# Fitting a minibinder to a LytTR domain

How does a small helical protein grip a surface where charged side chains, aromatic rings and exposed backbone lie side by side? Polar groups give up water when they are buried, so they need partners in return. That is the problem posed by this target, a LytTR family DNA-binding domain-containing protein from Eubacteriales.

Target sequence: MKQINIRFEQDKTLDSIDVVIRAGEKDRDVESLIDQLSQNKPQKLTLLDKNDCPCVVDKNDVITVTSDGKQVRVITKKGIFTAKQTLQNVEESLSSRMFLRISRFELINLSMVRKYDFTIGGTLRIEFNNGMETWASRRYIPLIRQRLSGEEGYLC

Starting 91-residue minibinder: SETLEEQARRAFKVLLKIKDLKRRLKEASEEEKGELRDDLIDELARLRGFFATAKGEPYVVATNEIFLEFVEEVAKMDEEEFVEFYLEVFS

Modelled complex:
């Protein structure tokens, strides 16, 4: 494991944190640091259980976020919860690295997808690790393809 | 806050939209099909949202094939039959 030297530099013009990793090469230790730092969004979500009581849910347990047009539900490995926020606000609060909009009414956790199956007619079938399935609408498929290419044109 | 009966009636309206979109897709030109398929996928996702509760009922969606079979079965119901079904599942 490489030694890590940390230094803080104040810059009052920033309203965010800039992190610069300087190393001889981009190896496993560097990639591990990038992964840890990319979790700068909260790791937890405050949601409502079936009794409208606040509870804390780990974002890594989320499989999908769906909307019925009025209520937003968060489907997780540990159950289904309700969000008070709109689907758009939930999307903005989640890391775009791990979550992607696939229709007007659904977000998915990319880490929970087992496979993507492109069909004739421009639709995409998505299968999750737990055997659940859904579809992505045509307008979102280009974003999914870009993410699956593995290219880092932008952060995510 | 919204009652279960109110949720059921909203879900039934979504089911009616799905039936209409499927009918329109049968008659659509290739130019029209793209938008209709997107609309159908959106409404299917919204219907799934109603049934995405913590209940492990056999009608809860697991695969697309199972979900579409479920949609076909509930599409046979009129509104009052569907509301009664919905209340039984979630009561």

All structures and binding outcomes here are computational estimates, and none has been measured. Each mutant is made from the baseline, the best design so far, and compared with it. Substitutions are always in the binder.

## 1. Position 54

Ala54, in helix 3, grazes target Ile80. Does p.Ala54Arg reduce predicted affinity?

Result: Yes, sharply, and the baseline stays. The mutant has no reliable modelled placement. Perhaps a long, charged side chain fits poorly beside the hydrophobic isoleucine.

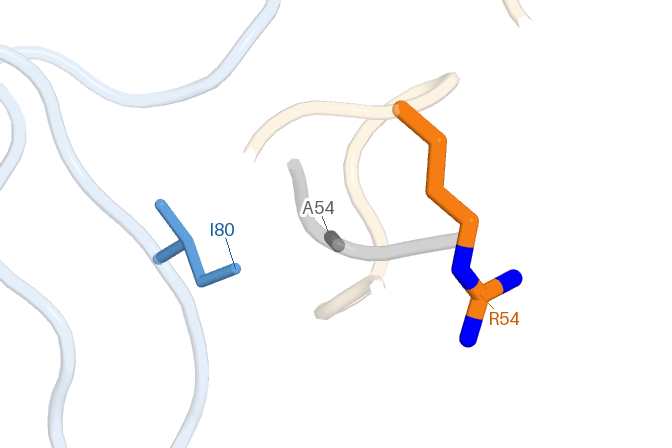
The p.Ala54Arg mutant overlaid on the baseline pose, with the old side chain gray, the new one orange and target Ile80 blue. Each close-up shows one of several predicted models, with close polar atoms joined by dashes; the description keeps to bonds found in a majority of the models.

## 2. Positions 46 and 53

Arg46, in helix 2, rests against target Asp68 and Phe105, while loop residue Thr53 brushes target Arg73 and Ile80. Could p.Arg46Asn with p.Thr53Asn boost predicted binding?

Result: No, binding likely falls steeply, and both are discarded. The complex becomes uncertain, possibly because asparagine lacks arginine's reach.

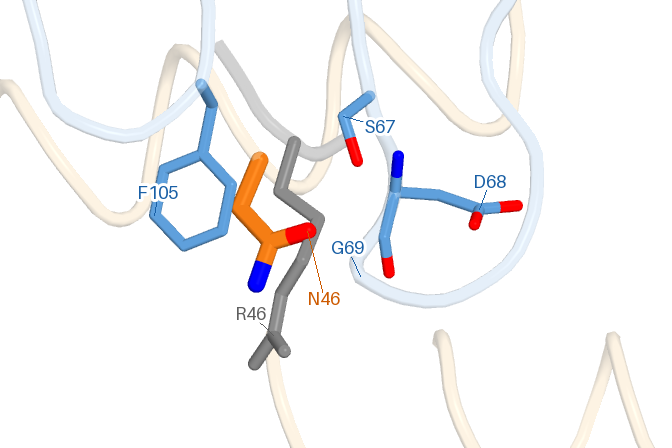
The p.Arg46Asn substitution beside target Asp68 and Phe105.

## 3. Positions 45 and 64

Ala45, in helix 2, lightly contacts target Ser67, Ser103, Phe105 and Glu106. Asn64, in helix 4, hydrogen-bonds with target Glu133 and Thr134. Suppose p.Ala45Glu and p.Asn64His are introduced: what happens?

Result: Predicted binding weakens greatly, so neither stays. No dependable arrangement emerges. Repulsion from target Glu106 or disrupted hydrogen bonds could be responsible.

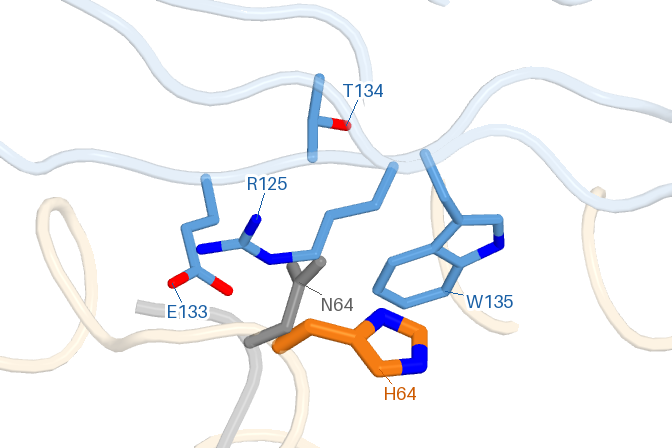
The p.Asn64His substitution near target Glu133, Thr134 and Trp135.

## 4. Positions 37 and 48

In helix 2, Arg37 skims target Gly121 and Thr123, and Arg48 hydrogen-bonds to the backbone of target Glu133. What should we expect from p.Arg37Thr with p.Arg48Thr?

Result: Much weaker predicted binding, with no clear docking, so the baseline holds. Threonine may be too short to reach that backbone, and it favors helices less.

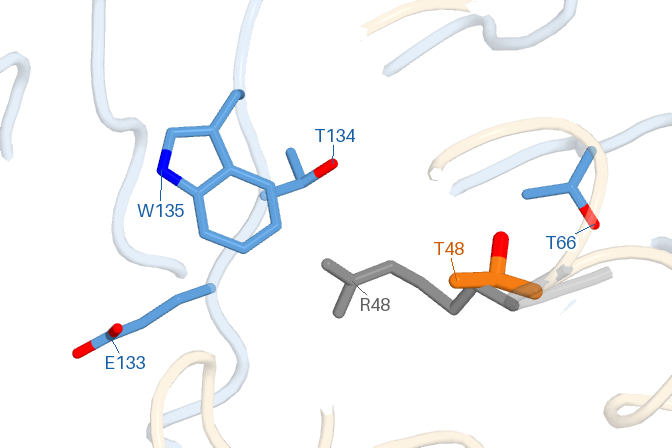
The p.Arg48Thr substitution with target Thr66, Glu133 and Trp135.

## 5. Positions 42 and 44

Also in helix 2, Asp42 forms a salt bridge with target Arg104, and Leu44 leans on target Trp135. Does p.Asp42Ile with p.Leu44Tyr lower computed affinity?

Result: Yes, severely, and the pair is dropped. The binder cannot be placed reliably. Isoleucine cannot form the salt bridge, and tyrosine may crowd the tryptophan.

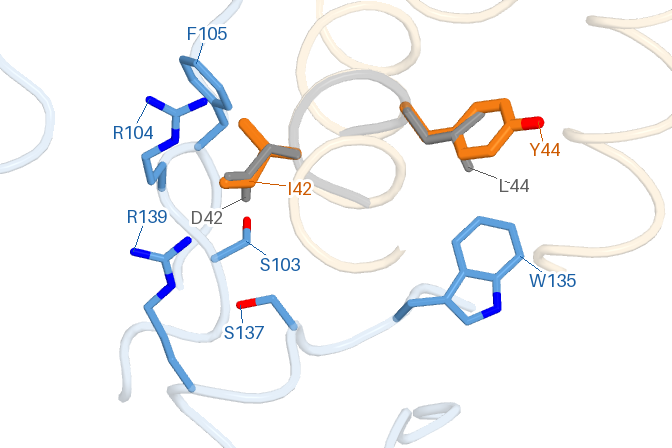
An overlay of p.Asp42Ile and p.Leu44Tyr on the baseline pose, near target Arg104 and Trp135.

## 6. Positions 42 and 45

Asp42 pairs with target Arg104, and Ala45 just reaches target Phe105 and its neighbors. Could p.Asp42Lys with p.Ala45Gly strengthen modelled binding?

Result: No, it likely weakens drastically, and neither is kept. The binding mode is unresolved. Lysine may repel the arginine, while glycine may loosen the helix.

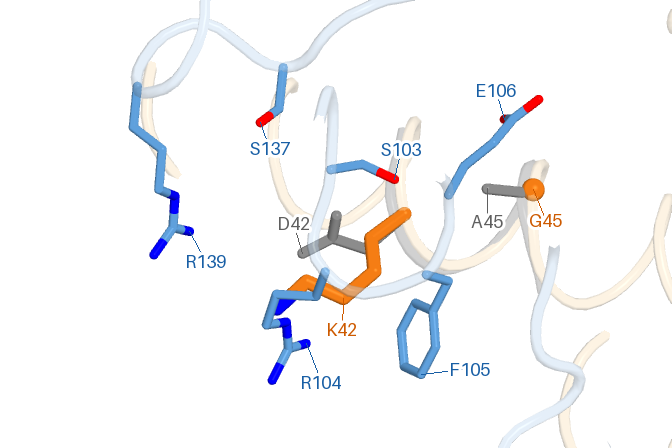
An overlay of p.Asp42Lys and p.Ala45Gly on the baseline pose, near target Arg104, Phe105 and Glu106.

## 7. Positions 37 and 38

Arg37 grazes target Gly121 and Thr123, while Asp38 contacts target Ser137 and hydrogen-bonds to the backbone of target Arg138. Suppose we make p.Arg37Ser and p.Asp38Gln: what follows?

Result: Computed binding drops a long way, leaving the baseline unchanged. No trustworthy complex appears. Neutral glutamine may suit this basic patch less than aspartate does.

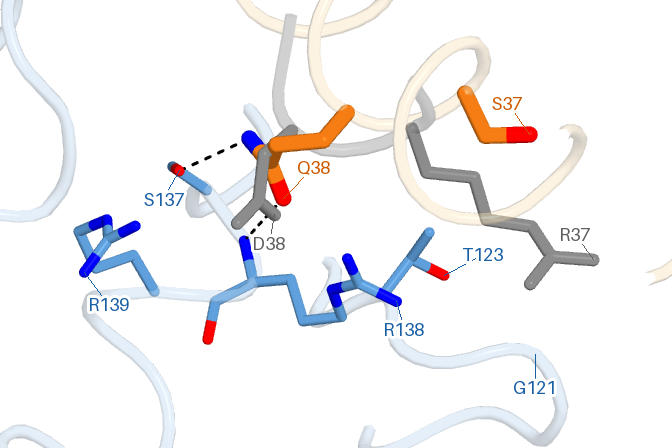
The p.Asp38Gln and p.Arg37Ser substitutions near target Gly121, Ser137 and Arg138.

## 8. Positions 41 and 46

Ile41 nestles among target Thr123, Trp135, Ala136 and Ser137, and Arg46 meets target Asp68 and Phe105. What might p.Ile41Pro with p.Arg46Glu do?

Result: They greatly weaken predicted binding and are set aside. Placement is uncertain, but proline probably distorts helix 2, and glutamate may repel target Asp68.

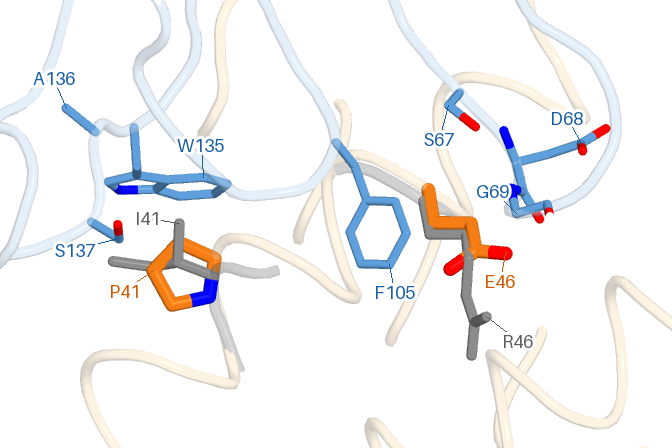
An overlay of p.Ile41Pro and p.Arg46Glu on the baseline pose, near target Asp68, Phe105 and Trp135.

## 9. Position 53

Thr53 makes only glancing contact with target Arg73 and Ile80. Does p.Thr53Asp reduce predicted affinity?

Result: No, it stays about level, and the baseline keeps threonine. Asp53 settles against target Ile80, and binder Gln7 gains a hydrogen bond to target Arg73, but binder Ile41 loses target Ala136. These small shifts may cancel.

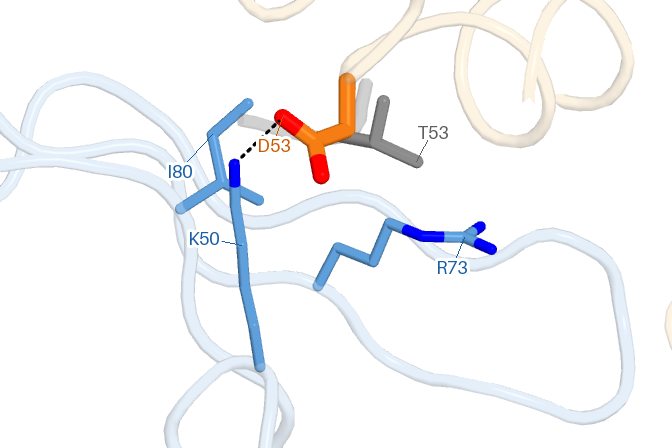
The p.Thr53Asp substitution with target Lys50, Arg73 and Ile80.

## 10. Positions 38 and 44

Asp38 bonds to the backbone of target Arg138, and Leu44 touches target Trp135. Could p.Asp38Leu with p.Leu44Phe improve computed binding?

Result: No, it likely suffers badly, and both are dropped. No convincing fit emerges. Leucine's side chain cannot hydrogen-bond, and phenylalanine may be too bulky.

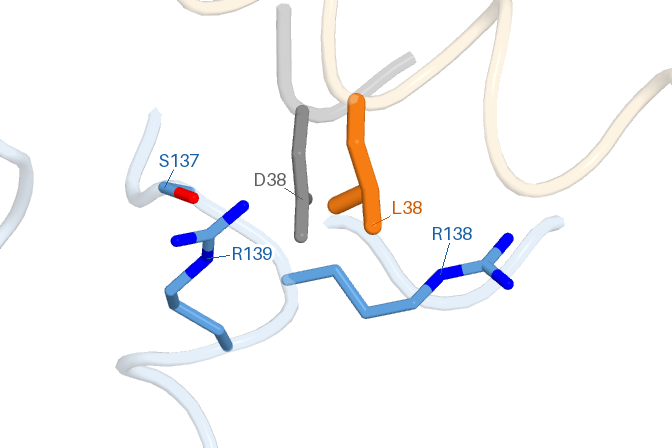
The p.Asp38Leu substitution beside target Ser137, Arg138 and Arg139.

## 11. Positions 62 and 64

Loop residue Ala62 bonds backbone to backbone with target Glu133, and Asn64 lies along target Glu133 through Trp135. Suppose p.Ala62Leu and p.Asn64Gln go in: how does binding respond?

Result: It is predicted to weaken greatly, so the baseline stands. Docking is unreliable. Glutamine's extra carbon may misalign the hydrogen bond to target Thr134, though leucine could also interfere.

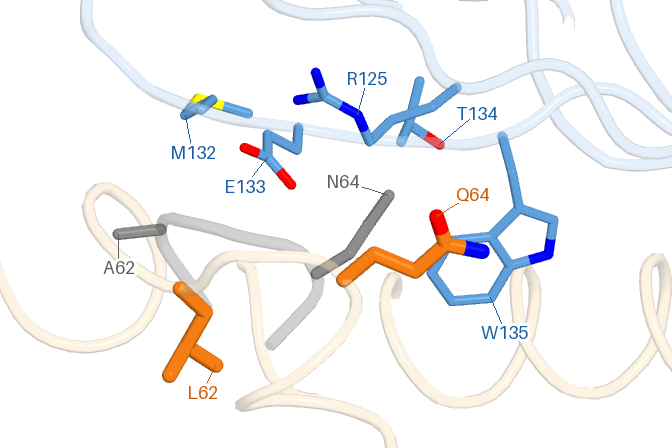
The p.Asn64Gln and p.Ala62Leu substitutions along target Met132 through Trp135.

## 12. Positions 48 and 50

Arg48 bonds to the backbone of target Glu133, and Phe50, also in helix 2, abuts target Asp68. What would you expect of p.Arg48Tyr with p.Phe50Asn?

Result: Far weaker modelled binding, and neither is retained. The complex is poorly defined, perhaps because a hydrogen bond and aromatic packing disappear together.

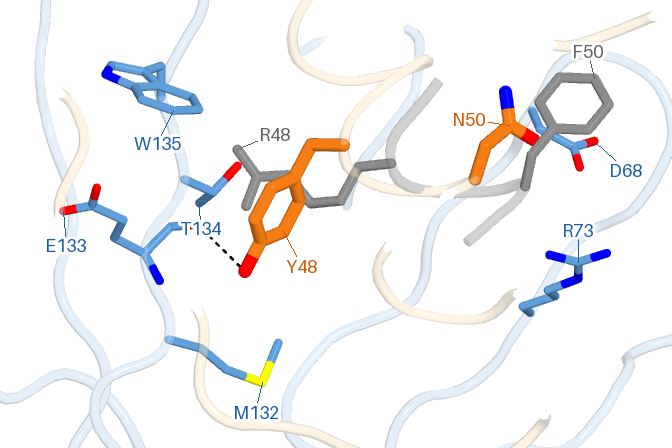
The p.Arg48Tyr and p.Phe50Asn substitutions near target Asp68 and Glu133.

## 13. Position 45

Ala45 scarcely reaches target Ser67, Ser103, Phe105 and Glu106. Does p.Ala45Leu reduce predicted affinity?

Result: No, it raises it greatly, and this mutant becomes the baseline. Leu45 presses against target Glu106 and Trp135, probably filling space that alanine leaves open. Binder Glu57 also meets target Ile80, although binder Asp42 loses its hydrogen bond to the backbone of target Arg104.

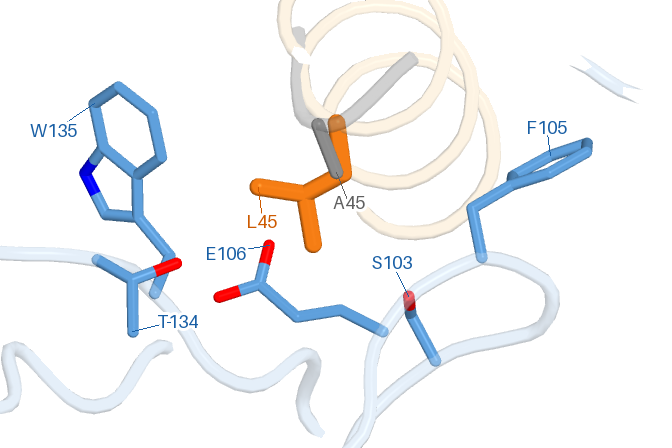
The p.Ala45Leu substitution among target Phe105, Glu106 and Trp135.

## 14. Positions 7 and 39

Gln7, in helix 1, brushes target Gln71 and Arg73. Asp39, in helix 2, forms a salt bridge with target Arg139. Could p.Gln7His with p.Asp39Glu boost predicted binding?

Result: No, it likely drops sharply, and both are rejected. His7 hydrogen-bonds to target Asp68, but Glu39 finds no lasting partner, and binder Arg10 and Asp38 lose hydrogen bonds to the target backbone. The losses apparently outweigh the gain.

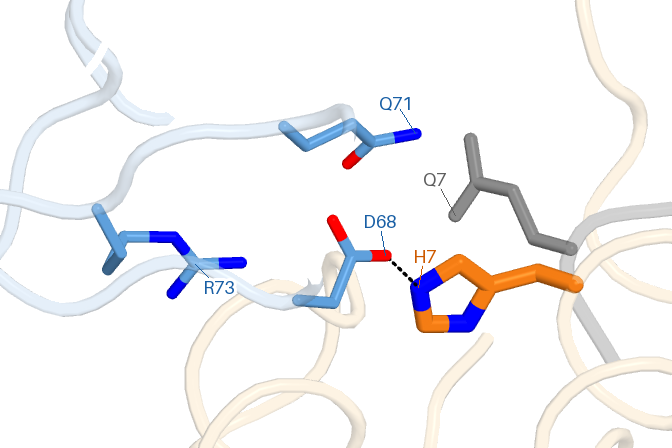
The p.Gln7His substitution near target Asp68, Gln71 and Arg73.

## 15. Positions 34 and 46

Gly34, in helix 2, grazes target Arg138, and Arg46 lies against target Asp68 and Phe105. Suppose p.Gly34Glu and p.Arg46Gln are introduced: what changes?

Result: Predicted binding weakens, so neither is carried forward. Glu34 forms a salt bridge with target Arg138, and Gln46 bonds to the backbone of target Asp68. However, binder Asp38 loses its hydrogen bond to target Arg138 and its salt bridge with target Arg139, which may cost more.

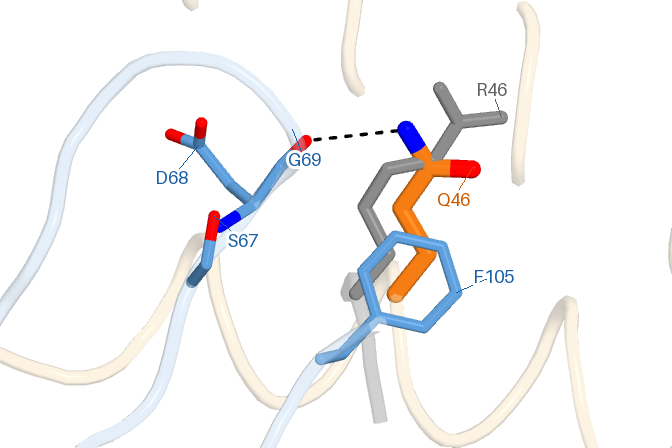
The p.Arg46Gln substitution beside target Asp68 and Phe105.

## 16. Positions 34 and 56

Gly34 just reaches target Arg138, while Gly56, in helix 3, has no consistent target contact. What should p.Gly34Asp with p.Gly56Met do, if anything?

Result: They strengthen predicted binding, and both join the baseline. Asp34 forms a salt bridge with target Arg138 without costing binder Asp38 its contacts, so the shorter acid may fit better. Binder Arg46 and Arg48 gain hydrogen bonds too. Met56 has no steady target partner, so contacts cannot explain any part it plays.

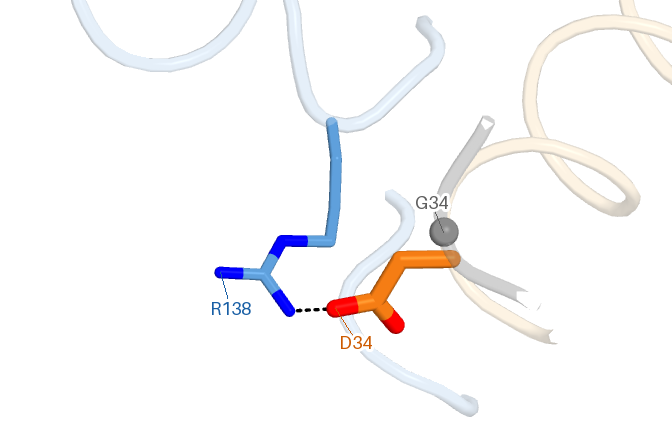
The p.Gly34Asp substitution beside target Arg138.

## 17. Positions 45 and 49

Leu45 now rests against target Glu106, while Gly49, a helical turn away, skims target Thr66, Ser67, Asp68 and Arg73. Does p.Leu45Ala with p.Gly49Thr reduce computed affinity?

Result: No, it raises it, and both are kept. Ala45 returns to light contact, while Thr49 fits closely and hydrogen-bonds with target Thr66, Ser67 and Arg73. Threonine plausibly suits this polar patch well enough to offset the lost leucine, though it is never tested alone.

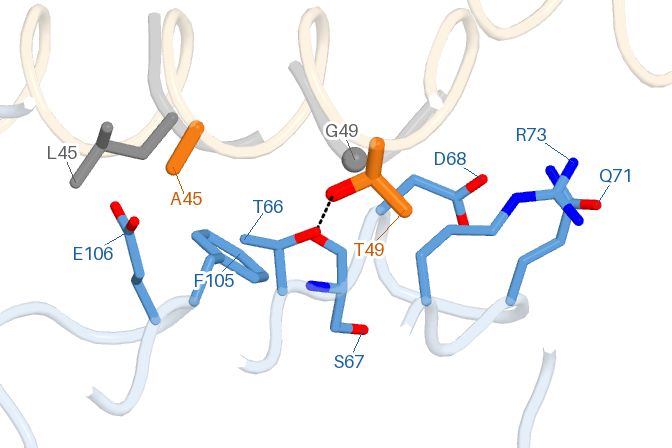
The p.Gly49Thr and p.Leu45Ala substitutions near target Thr66, Ser67, Arg73 and Glu106.

## What this target wants

The best design carries p.Gly34Asp, p.Gly49Thr and p.Gly56Met, and is predicted to bind far better than the starting one.

Final sequence: SETLEEQARRAFKVLLKIKDLKRRLKEASEEEKDELRDDLIDELARLRTFFATAKMEPYVVATNEIFLEFVEEVAKMDEEEFVEFYLEVFS

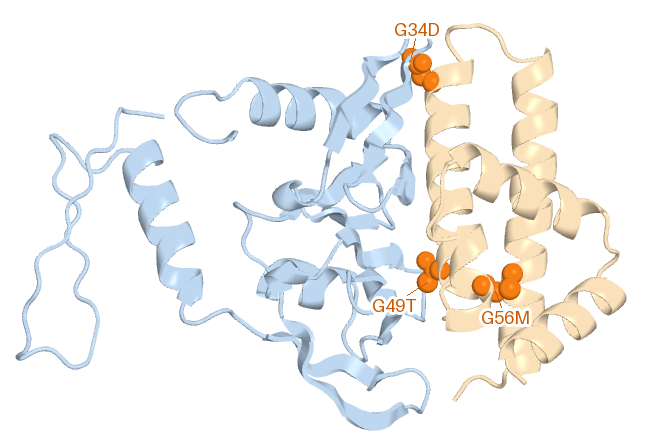
The final complex, with the target pale blue, the binder pale orange and side chains that differ from the start as orange spheres.

The predictions favor an interface built on binder helix 2. Aspartates at 34, 38 and 42 face target Arg138 and Arg104, while hydrophobic Ile41 and Leu44 join Phe67 and Leu68 of helix 4 around target Trp135. Binder Arg48, Ala62 and Asn64 hydrogen-bond along the target's Glu133 strand, and binder Arg10 and Arg46 engage target Asp68.

They also favor filling gaps along helix 2 with matching chemistry: leucine at 45, or threonine at 49 alongside alanine at 45. Leucine and threonine together remain untested.

They disfavor removing the acids at 38 and 42, shortening the interface arginines, replacing Asn64, putting aromatics at 44 or introducing proline into the helix. These warnings come from paired substitutions, so individual blame is uncertain. Only arginine at 54 is predicted to be harmful on its own.